This site poses a mixed chemical problem: a binder must cover nonpolar side chains on strands and helices while satisfying the charged groups and exposed backbone beside them. The target is a DUF5659 domain-containing protein from Bacillaceae, possibly just one domain of it, and the binder is a nanobody.

Target sequence: MSVNNIKNQLKTLCYYNNCEITHTFSKDGHPFLKVCCLKNTKTLQVTFVACQTIEYYEDVTKAASIIEKLINE

Starting nanobody: EVQLVESGGGLVQPGGSLRLSCAASGFPISYYFMSWVRQAPGKGLEWIGRIIGSVNILYNPSLESLVTISRDNSKNTLYLQMNSLRAEDTATYYCARINGGRGGTPNLSNMDVWGQGTTVTVSS

A model of the two together, with the target as the first chain:
């Protein structure tokens, strides 16, 4: 999945800006990351499915780049 | 069985370099935040840094100029490169797997699997 496609998906999450919409990114055919945008913010919450560790990103471009590298490596 | 085994410790002169390895078994390292921690003799644990993926690394700011964390997913192995070593870097070095918690500096209580450690001695 390209970084531009990921960026557009993340922008869609922040457009709705309510963690009721979650996008799942897969790695090697398995759920790997879940992403939502926190209500009334531009903050993305990224949850790593295996370990349940949570990361926060304020910048969609940076988040998309990091996600692209994680899922494609 | 989930296991972490550190290796590569030993005696090194001040100013020298050393690369430590942490071989993981029983889980794929690529899915977890992994961390390096050290303990100098008679002192508490000091967090060195953590990695997720190949390029998302956060270091303890006091150590960032001295260390580099990397990993090799094909070998399921985590690495710690240390340069310009000083006597105060003498410690037992551990790798640990992180489970739960939030991004940023990890809480030691979220490190659910530890290796037995490898000892580095910096002495002239």
């Amino acid at each position: 999945m390209s970084v531009n496609n990921i960026k557009n998906q993340l922008k869609t999450l922040c457009y709705y800006n309510n963690c009721e919409i979650t996008h799942t990114f897969s790695k090697d055919g398995h759920p790997f990351l879940k992403v939502c945008c926190l209500k009334n913010t531009k903050t993305l919450q990224v949850t790593f499915v295996a370990c349940q560790t949570i990361e926060y990103y304020e910048d969609v471009t940076k988040a998309a780049s990091i996600i692209e590298k994680l899922i494609n490596e | 069985e989930v296991q972490l085994v550190e290796s590569g410790g030993g005696l090194v002169q001040p100013g020298g370099s050393l690369r430590l390895s942490c071989a993981a078994s029983g889980f794929p390292i690529s899915y977890y935040f992994m961390s390096w921690v050290r303990q100098a003799p008679g002192k508490g644990l000091e967090w060195i840094g953590r990695i997720i993926g190949s390029v998302n690394i956060l270091y303890n700011p006091s150590l960032e100029s001295l260390v580099t964390i990397s990993r090799d997913n094909s070998k399921n192995t985590l690495y710690l490169q240390m340069n310009s070593l000083r006597a105060e870097d003498t410690a037992t070095y551990y790798c640990a797997r992180i489970n739960g918690g939030r991004g940023g500096t990890p809480n030691l209580s979220n490190m659910d699997v530890w290796g037995q450690g490898t000892t580095v001695t910096v002495s002239s």

All structures and effects on binding here are a computational model's predictions, not measurements. Residues are numbered sequentially along each chain, without an antibody numbering scheme.

The nanobody starts with all three binding loops engaged. CDR1 lays aromatic rings on the target, CDR2 mixes packing with polar contacts, and CDR3 hydrogen-bonds to the target's backbone. Each step mutates the working design, meaning the best nanobody so far.

## Step 1: CDR2 and CDR3

Problem: After mutating isoleucine 52 to valine and glycine 103 to histidine, does binding go down?

Solution: Yes, predicted binding falls sharply, and both are discarded. Binder Ile52 rests on target Phe48, and binder Gly103 pairs its backbone with target Ile54. The variant has no reliable pose, so its contacts cannot explain the loss.

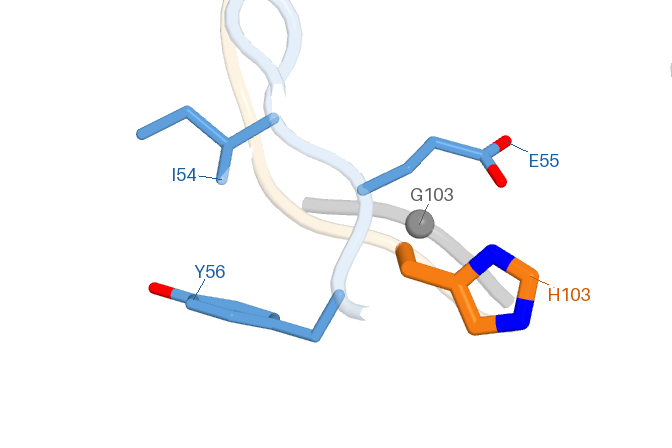
Glycine 103 to histidine beside target Ile54, Glu55 and Tyr56, with the old residue gray, the new orange and the target's residues blue. Here and below, any dashes link polar atoms that lie close in one sampled model; a bond that most other predictions lack is treated as absent in the text.

## Step 2: CDR2 and CDR3

Problem: True or false: mutating isoleucine 52 to methionine and glycine 101 to methionine loosens binding.

Solution: False; modelled binding tightens, and both are kept. Where isoleucine meets only target Phe48, methionine also reaches target Phe32 and Leu70. Binder Met101 retains the backbone bond to target Ile54 and adds packing and a hydrogen bond with target Thr53, which loses its bond to binder Gly100. Binder Arg102 gains packing on target Ile54. Long, flexible side chains plausibly bury more nonpolar surface, though neither mutation is tested alone.

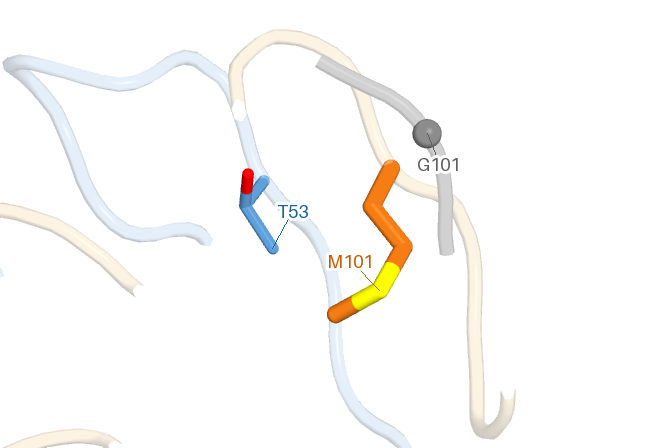
Glycine 101 to methionine beside target Thr53.

## Step 3: CDR2 and CDR3

Problem: Rank glycine 53 to histidine plus arginine 102 to leucine against the working design: which binds more strongly?

Solution: The working design, by a wide predicted margin, so it stays. Histidine presses against target Leu70 and Glu73, which glycine only grazes, while binder Ser54 loses its hydrogen bonds to that glutamate. Leucine, like arginine, contacts target Ile54. The added bulk in CDR2 may disrupt a polar anchor.

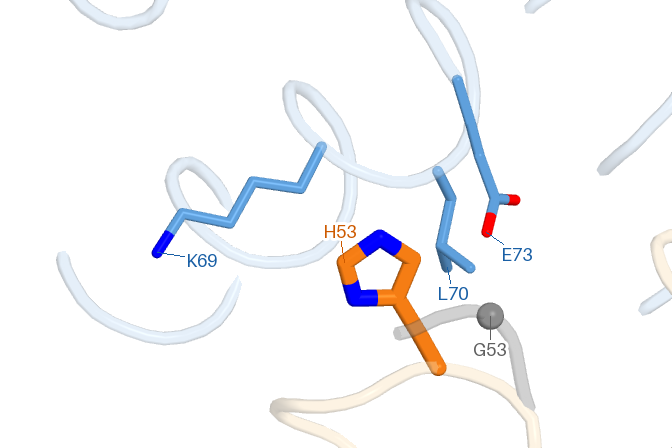
Glycine 53 to histidine beside target Lys69, Leu70 and Glu73.

## Step 4: CDR1 and CDR3

Problem: Does tyrosine 32 to aspartate, with isoleucine 98 to alanine, weaken or strengthen binding?

Solution: It greatly weakens predicted binding, and neither is kept. Binder Tyr32 covers target Ala50 and Cys51, while binder Ile98 hardly reaches the target. The variant cannot be placed confidently, so a poor match between aspartate and this nonpolar patch is only a guess.

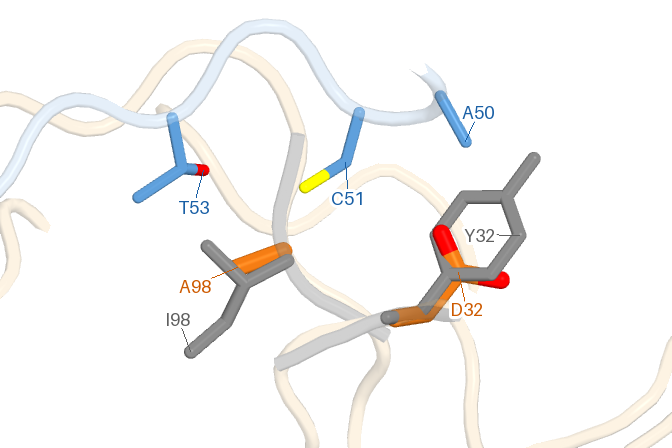
Tyrosine 32 to aspartate and isoleucine 98 to alanine near target Ala50, Cys51 and Thr53.

## Step 5: CDR2 and CDR3

Problem: With methionine 52 to leucine and methionine 101 to glutamine, is affinity lost or gained?

Solution: Much predicted affinity is lost, so both methionines stay. Leucine holds target Phe48 and Leu70 but misses target Phe32, although binder Val55 gains contact with target Leu70. Glutamine keeps the backbone bond to target Ile54 and still touches target Thr53, but without the hydrogen bond. Leucine's shorter reach and glutamine's polarity may both contribute.

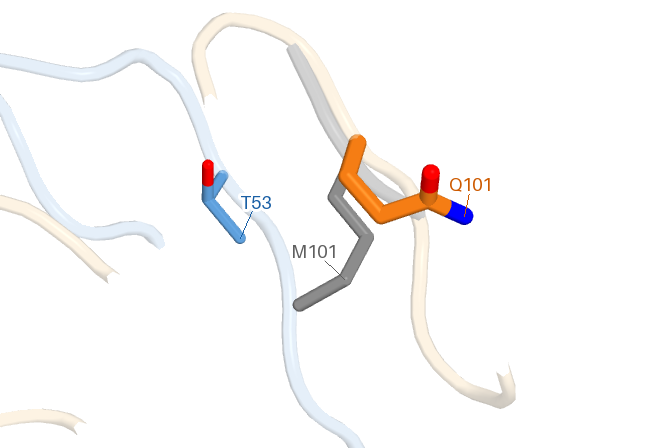
Methionine 101 to glutamine beside target Thr53.

## Step 6: CDR1 and CDR3

Problem: Is binding preserved after phenylalanine 33 to proline and glycine 100 to tyrosine?

Solution: No, computed binding is greatly reduced, and the pair is dropped. Binder Phe33 lies against target Phe48, Thr53 and Glu55, and binder Gly100 bonds to the backbone of target Cys51. No trustworthy pose emerges. Proline removes a ring and restricts the backbone, but tyrosine's bulk could also be responsible.

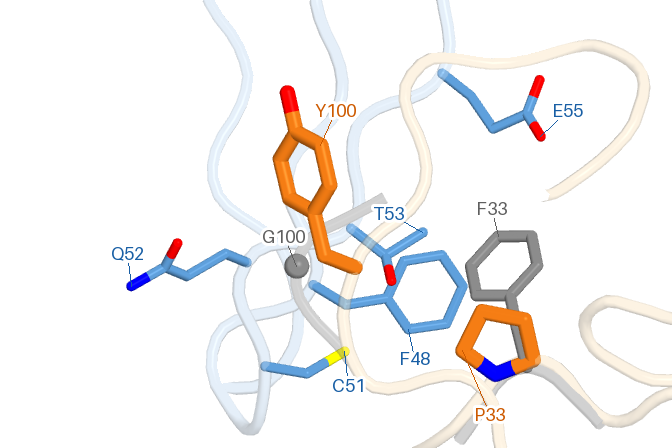
Phenylalanine 33 to proline and glycine 100 to tyrosine near target Phe48, Cys51, Thr53 and Glu55.

## Step 7: CDR3

Problem: After asparagine 99 to aspartate and methionine 101 to glycine, does binding go down?

Solution: Yes, it is predicted to fall, and neither is adopted. Aspartate only brushes target Cys51, where asparagine packs. Glycine keeps the backbone bond to target Ile54 but gives up target Thr53, whose hydrogen bond returns to binder Gly100. Binder Arg102 also loses its packing, so thinner coverage is a likely cause.

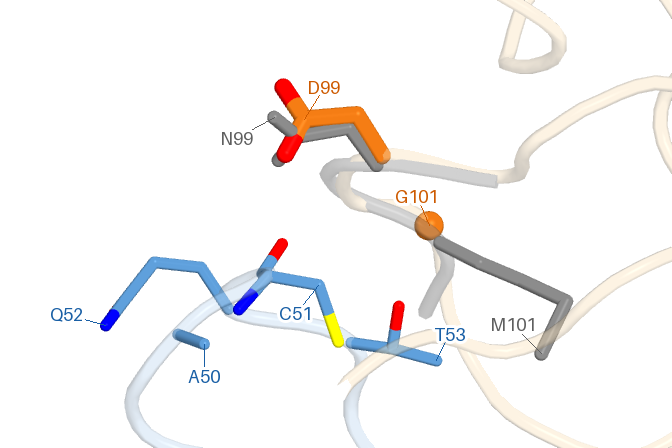
Asparagine 99 to aspartate and methionine 101 to glycine near target Ala50, Cys51, Gln52 and Thr53.

## Step 8: CDR1 and CDR3

Problem: True or false: tyrosine 31 to phenylalanine plus glycine 100 to asparagine binds less tightly than the working design.

Solution: False; it is modelled to bind more tightly, and both carry forward. Phenylalanine gives up tyrosine's hydrogen bonds to target Asp28 and the target Lys27 backbone. It packs against target Lys27 and His30 while retaining target Phe32 and Ala50. Asparagine preserves the backbone bond to target Cys51. Broader packing may outweigh the lost bonds, though asparagine could also help.

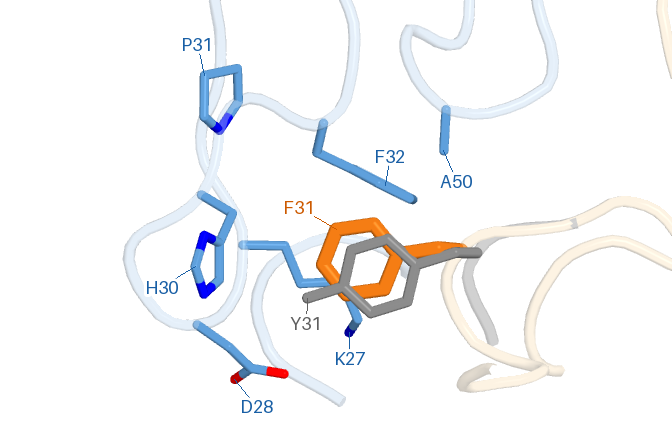
Tyrosine 31 to phenylalanine among target Lys27, Asp28, His30, Phe32 and Ala50.

## Step 9: CDR1

Problem: Which binds more strongly, the working design or a variant with phenylalanine 31 to glutamine and phenylalanine 33 to threonine?

Solution: The working design is predicted to be far stronger and remains. Its rings cover target Phe32, Phe48 and their neighbours. Smaller, polar replacements probably cover them poorly, but there is no dependable pose to confirm this.

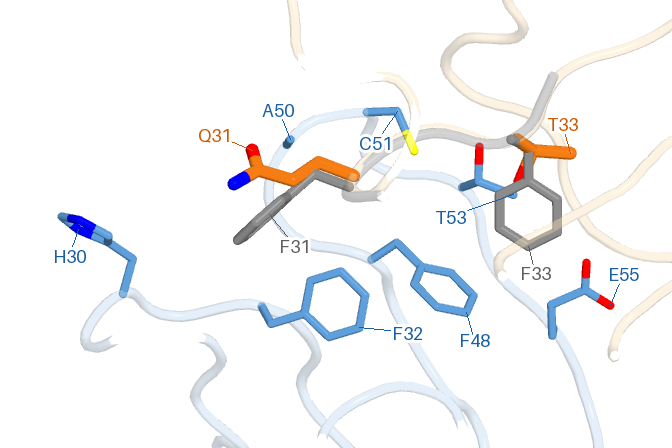
Phenylalanine 31 to glutamine and phenylalanine 33 to threonine near target His30, Phe32, Phe48 and Thr53.

## Step 10: CDR2 and CDR3

Problem: Does arginine 50 to tyrosine, with glycine 103 to tyrosine, weaken or strengthen binding?

Solution: Modelled binding weakens greatly, and both are rejected. At binder position 50, a salt bridge to target Glu55 becomes a hydrogen bond. Binder Tyr103 meets target Tyr56 but forfeits glycine's backbone bond to target Ile54. Binder Met52 loses target Leu70, while binder Val55 gains it and target Ile66. The new packing apparently cannot replace the charge and backbone pairing.

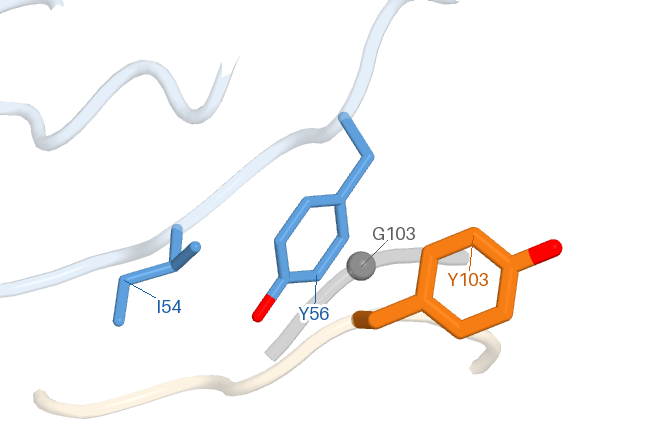
Glycine 103 to tyrosine beside target Ile54 and Tyr56.

## Step 11: CDR1 and CDR2

Problem: With phenylalanine 31 to tyrosine and methionine 52 to isoleucine, does the nanobody lose or gain affinity?

Solution: It loses predicted affinity, so neither reversion is kept. Tyrosine bonds to the target Lys27 backbone but leaves target His30 and Ala50, and isoleucine reaches only target Phe48. Binder Val55, Asn56 and framework Arg71 also lose their respective contacts with target Lys69, Glu55 and Glu73. The cost seems spread across the interface.

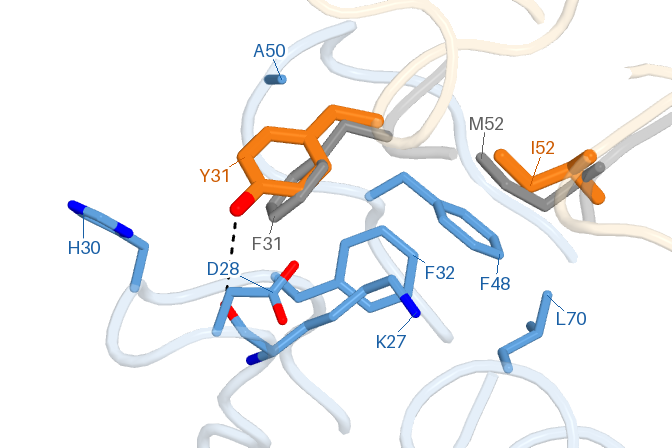
Phenylalanine 31 to tyrosine and methionine 52 to isoleucine near target Lys27, His30, Phe32, Phe48 and Leu70.

## Step 12: CDR1 and CDR3

Problem: Is binding preserved with serine 30 to glutamine and methionine 101 to glutamine?

Solution: No, expected binding drops steeply, and the working design stands. Binder position 30 is peripheral either way. Binder Gln101 shifts onto target Gln52, abandoning methionine's contacts with target Thr53 and Ile54, and binder Phe31 loses target His30. Disrupted backbone pairing is a plausible cause.

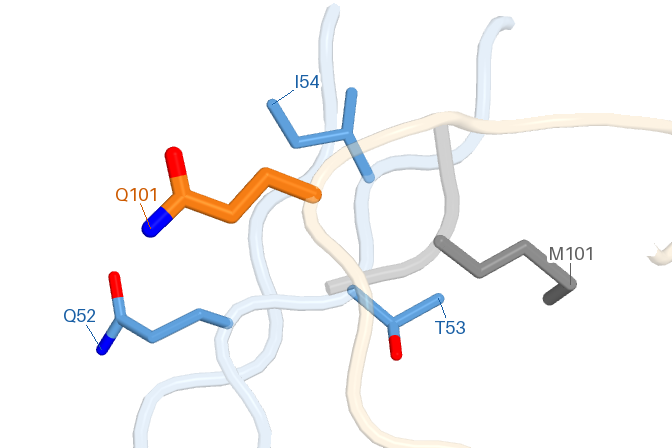
Methionine 101 to glutamine near target Gln52, Thr53 and Ile54, with the old binder overlaid on the new pose.

## Step 13: CDR2

Problem: After glycine 53 to lysine and asparagine 56 to tyrosine, does binding go down?

Solution: Yes, severely in the prediction, and both are discarded. Binder Gly53 skims target Leu70 and Glu73, and binder Asn56 hydrogen-bonds to target Glu55. The variant's placement is uncertain, but lysine may crowd the loop, as suspected for histidine in step 3.

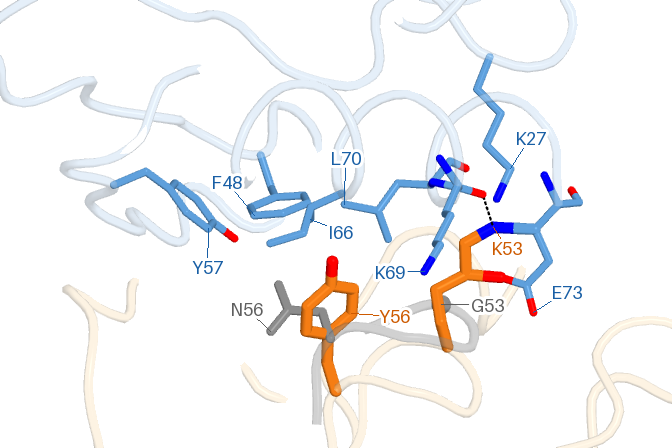
Glycine 53 to lysine and asparagine 56 to tyrosine near target Phe48, Tyr57, Leu70 and Glu73.

## Step 14: CDR1 and CDR2

Problem: True or false: phenylalanine 31 to glutamate plus serine 54 to glycine loosens binding.

Solution: True, computed binding is looser, and neither is retained. Glutamate keeps target Phe32 and Ala50 but loses the ring's contacts with target Lys27 and His30. Glycine holds target Glu73 through the backbone alone, lacking serine's hydroxyl. Either loss could matter.

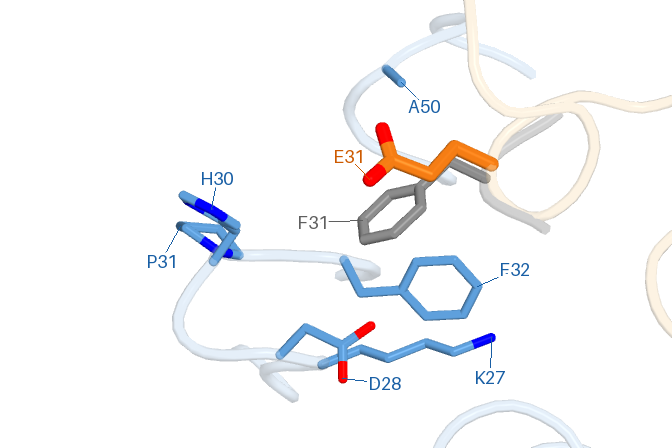
Phenylalanine 31 to glutamate among target Lys27, Asp28, His30, Phe32 and Ala50.

## Step 15: CDR2 and CDR3

Problem: Rank asparagine 56 to tyrosine plus methionine 101 to isoleucine against the working design: which binds more strongly?

Solution: The working design is predicted to, and it stays. Tyrosine trades the hydrogen bond to target Glu55 for one to target Tyr57, and packs broadly, reaching target Phe48, Ile66 and Leu70. Isoleucine keeps methionine's contacts except the hydrogen bond to target Thr53. With so much gained, the contacts do not readily explain the decline.

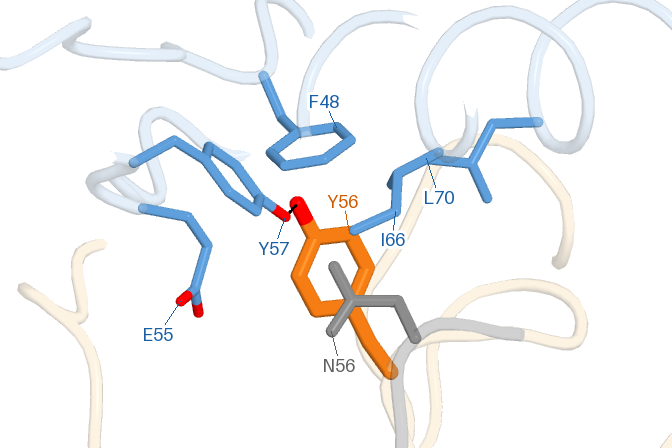
Asparagine 56 to tyrosine among target Phe48, Glu55, Tyr57, Ile66 and Leu70.

## Step 16: CDR3

Problem: Does methionine 101 to glycine, with arginine 102 to valine, weaken or strengthen binding?

Solution: It weakens modelled binding, and both are set aside. Glycine retains the hydrogen bonds to target Thr53 and Ile54 but loses the packing on that threonine. Arginine by now only grazes the target, as does valine, which suggests that methionine's side chain itself contributes.

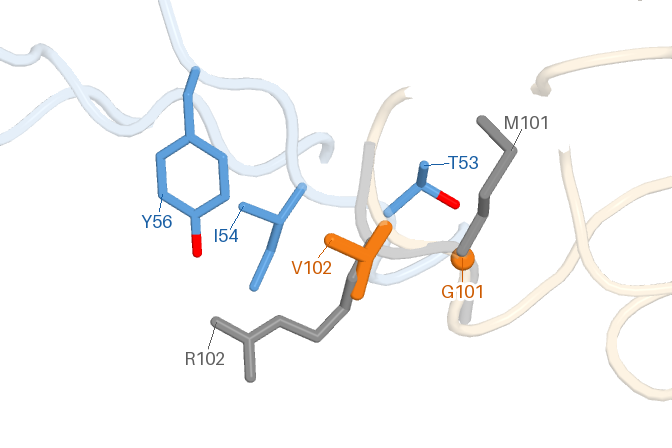
Methionine 101 to glycine and arginine 102 to valine near target Thr53, Ile54 and Tyr56.

## Step 17: CDR3

Problem: With asparagine 99 to leucine and arginine 102 to isoleucine, is affinity lost or gained?

Solution: Predicted affinity is gained, and both are kept. Leucine rests on target Cys51 as asparagine does, and isoleucine, like arginine, scarcely meets target Ile54 and Tyr56. These unchanged contacts leave the gain unexplained, though a nonpolar partner may suit the cysteine better than asparagine or aspartate.

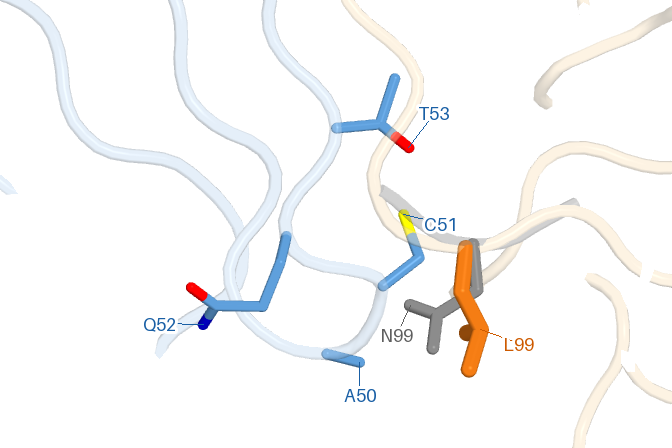
Asparagine 99 to leucine near target Ala50, Cys51, Gln52 and Thr53.

## What the target wants

The best design comes from step 17. It carries Phe31, Met52, Leu99, Asn100, Met101 and Ile102, and is predicted to bind far better than the start, with a confidently modelled interface.

Final nanobody: EVQLVESGGGLVQPGGSLRLSCAASGFPISFYFMSWVRQAPGKGLEWIGRIMGSVNILYNPSLESLVTISRDNSKNTLYLQMNSLRAEDTATYYCARILNMIGGTPNLSNMDVWGQGTTVTVSS

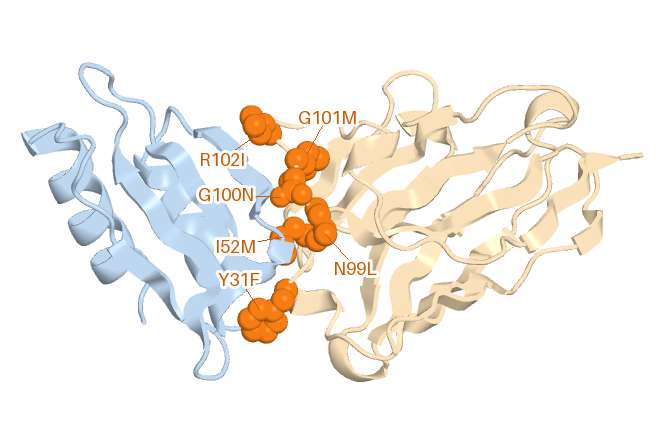
The final complex, with the target pale blue, the binder pale orange and side chains that differ from the start as orange spheres.

Because the mutations come in pairs, preferences at single positions are inferences. The predictions favor aromatic rings at binder positions 31 to 33, covering target Phe32, Phe48, Ala50 and Cys51. They also favor nonpolar side chains nearby: a long, flexible binder Met52 spanning target Phe32, Phe48 and Leu70, binder Leu99 on target Cys51, and binder Met101 on target Thr53.

Around this packing, the favored design keeps its polar anchors. Binder Arg50 offers a positive charge and binder Asn56 a hydrogen bond to target Glu55, while binder Ser54 offers a hydroxyl to target Glu73. The binder backbone at positions 100, 101 and 103 pairs with target Cys51 and Ile54.

The predictions argue against bulky replacements for binder Gly53 and Gly103, against swapping the CDR1 rings for polar or charged side chains, and against trading a salt bridge or backbone hydrogen bond for extra packing.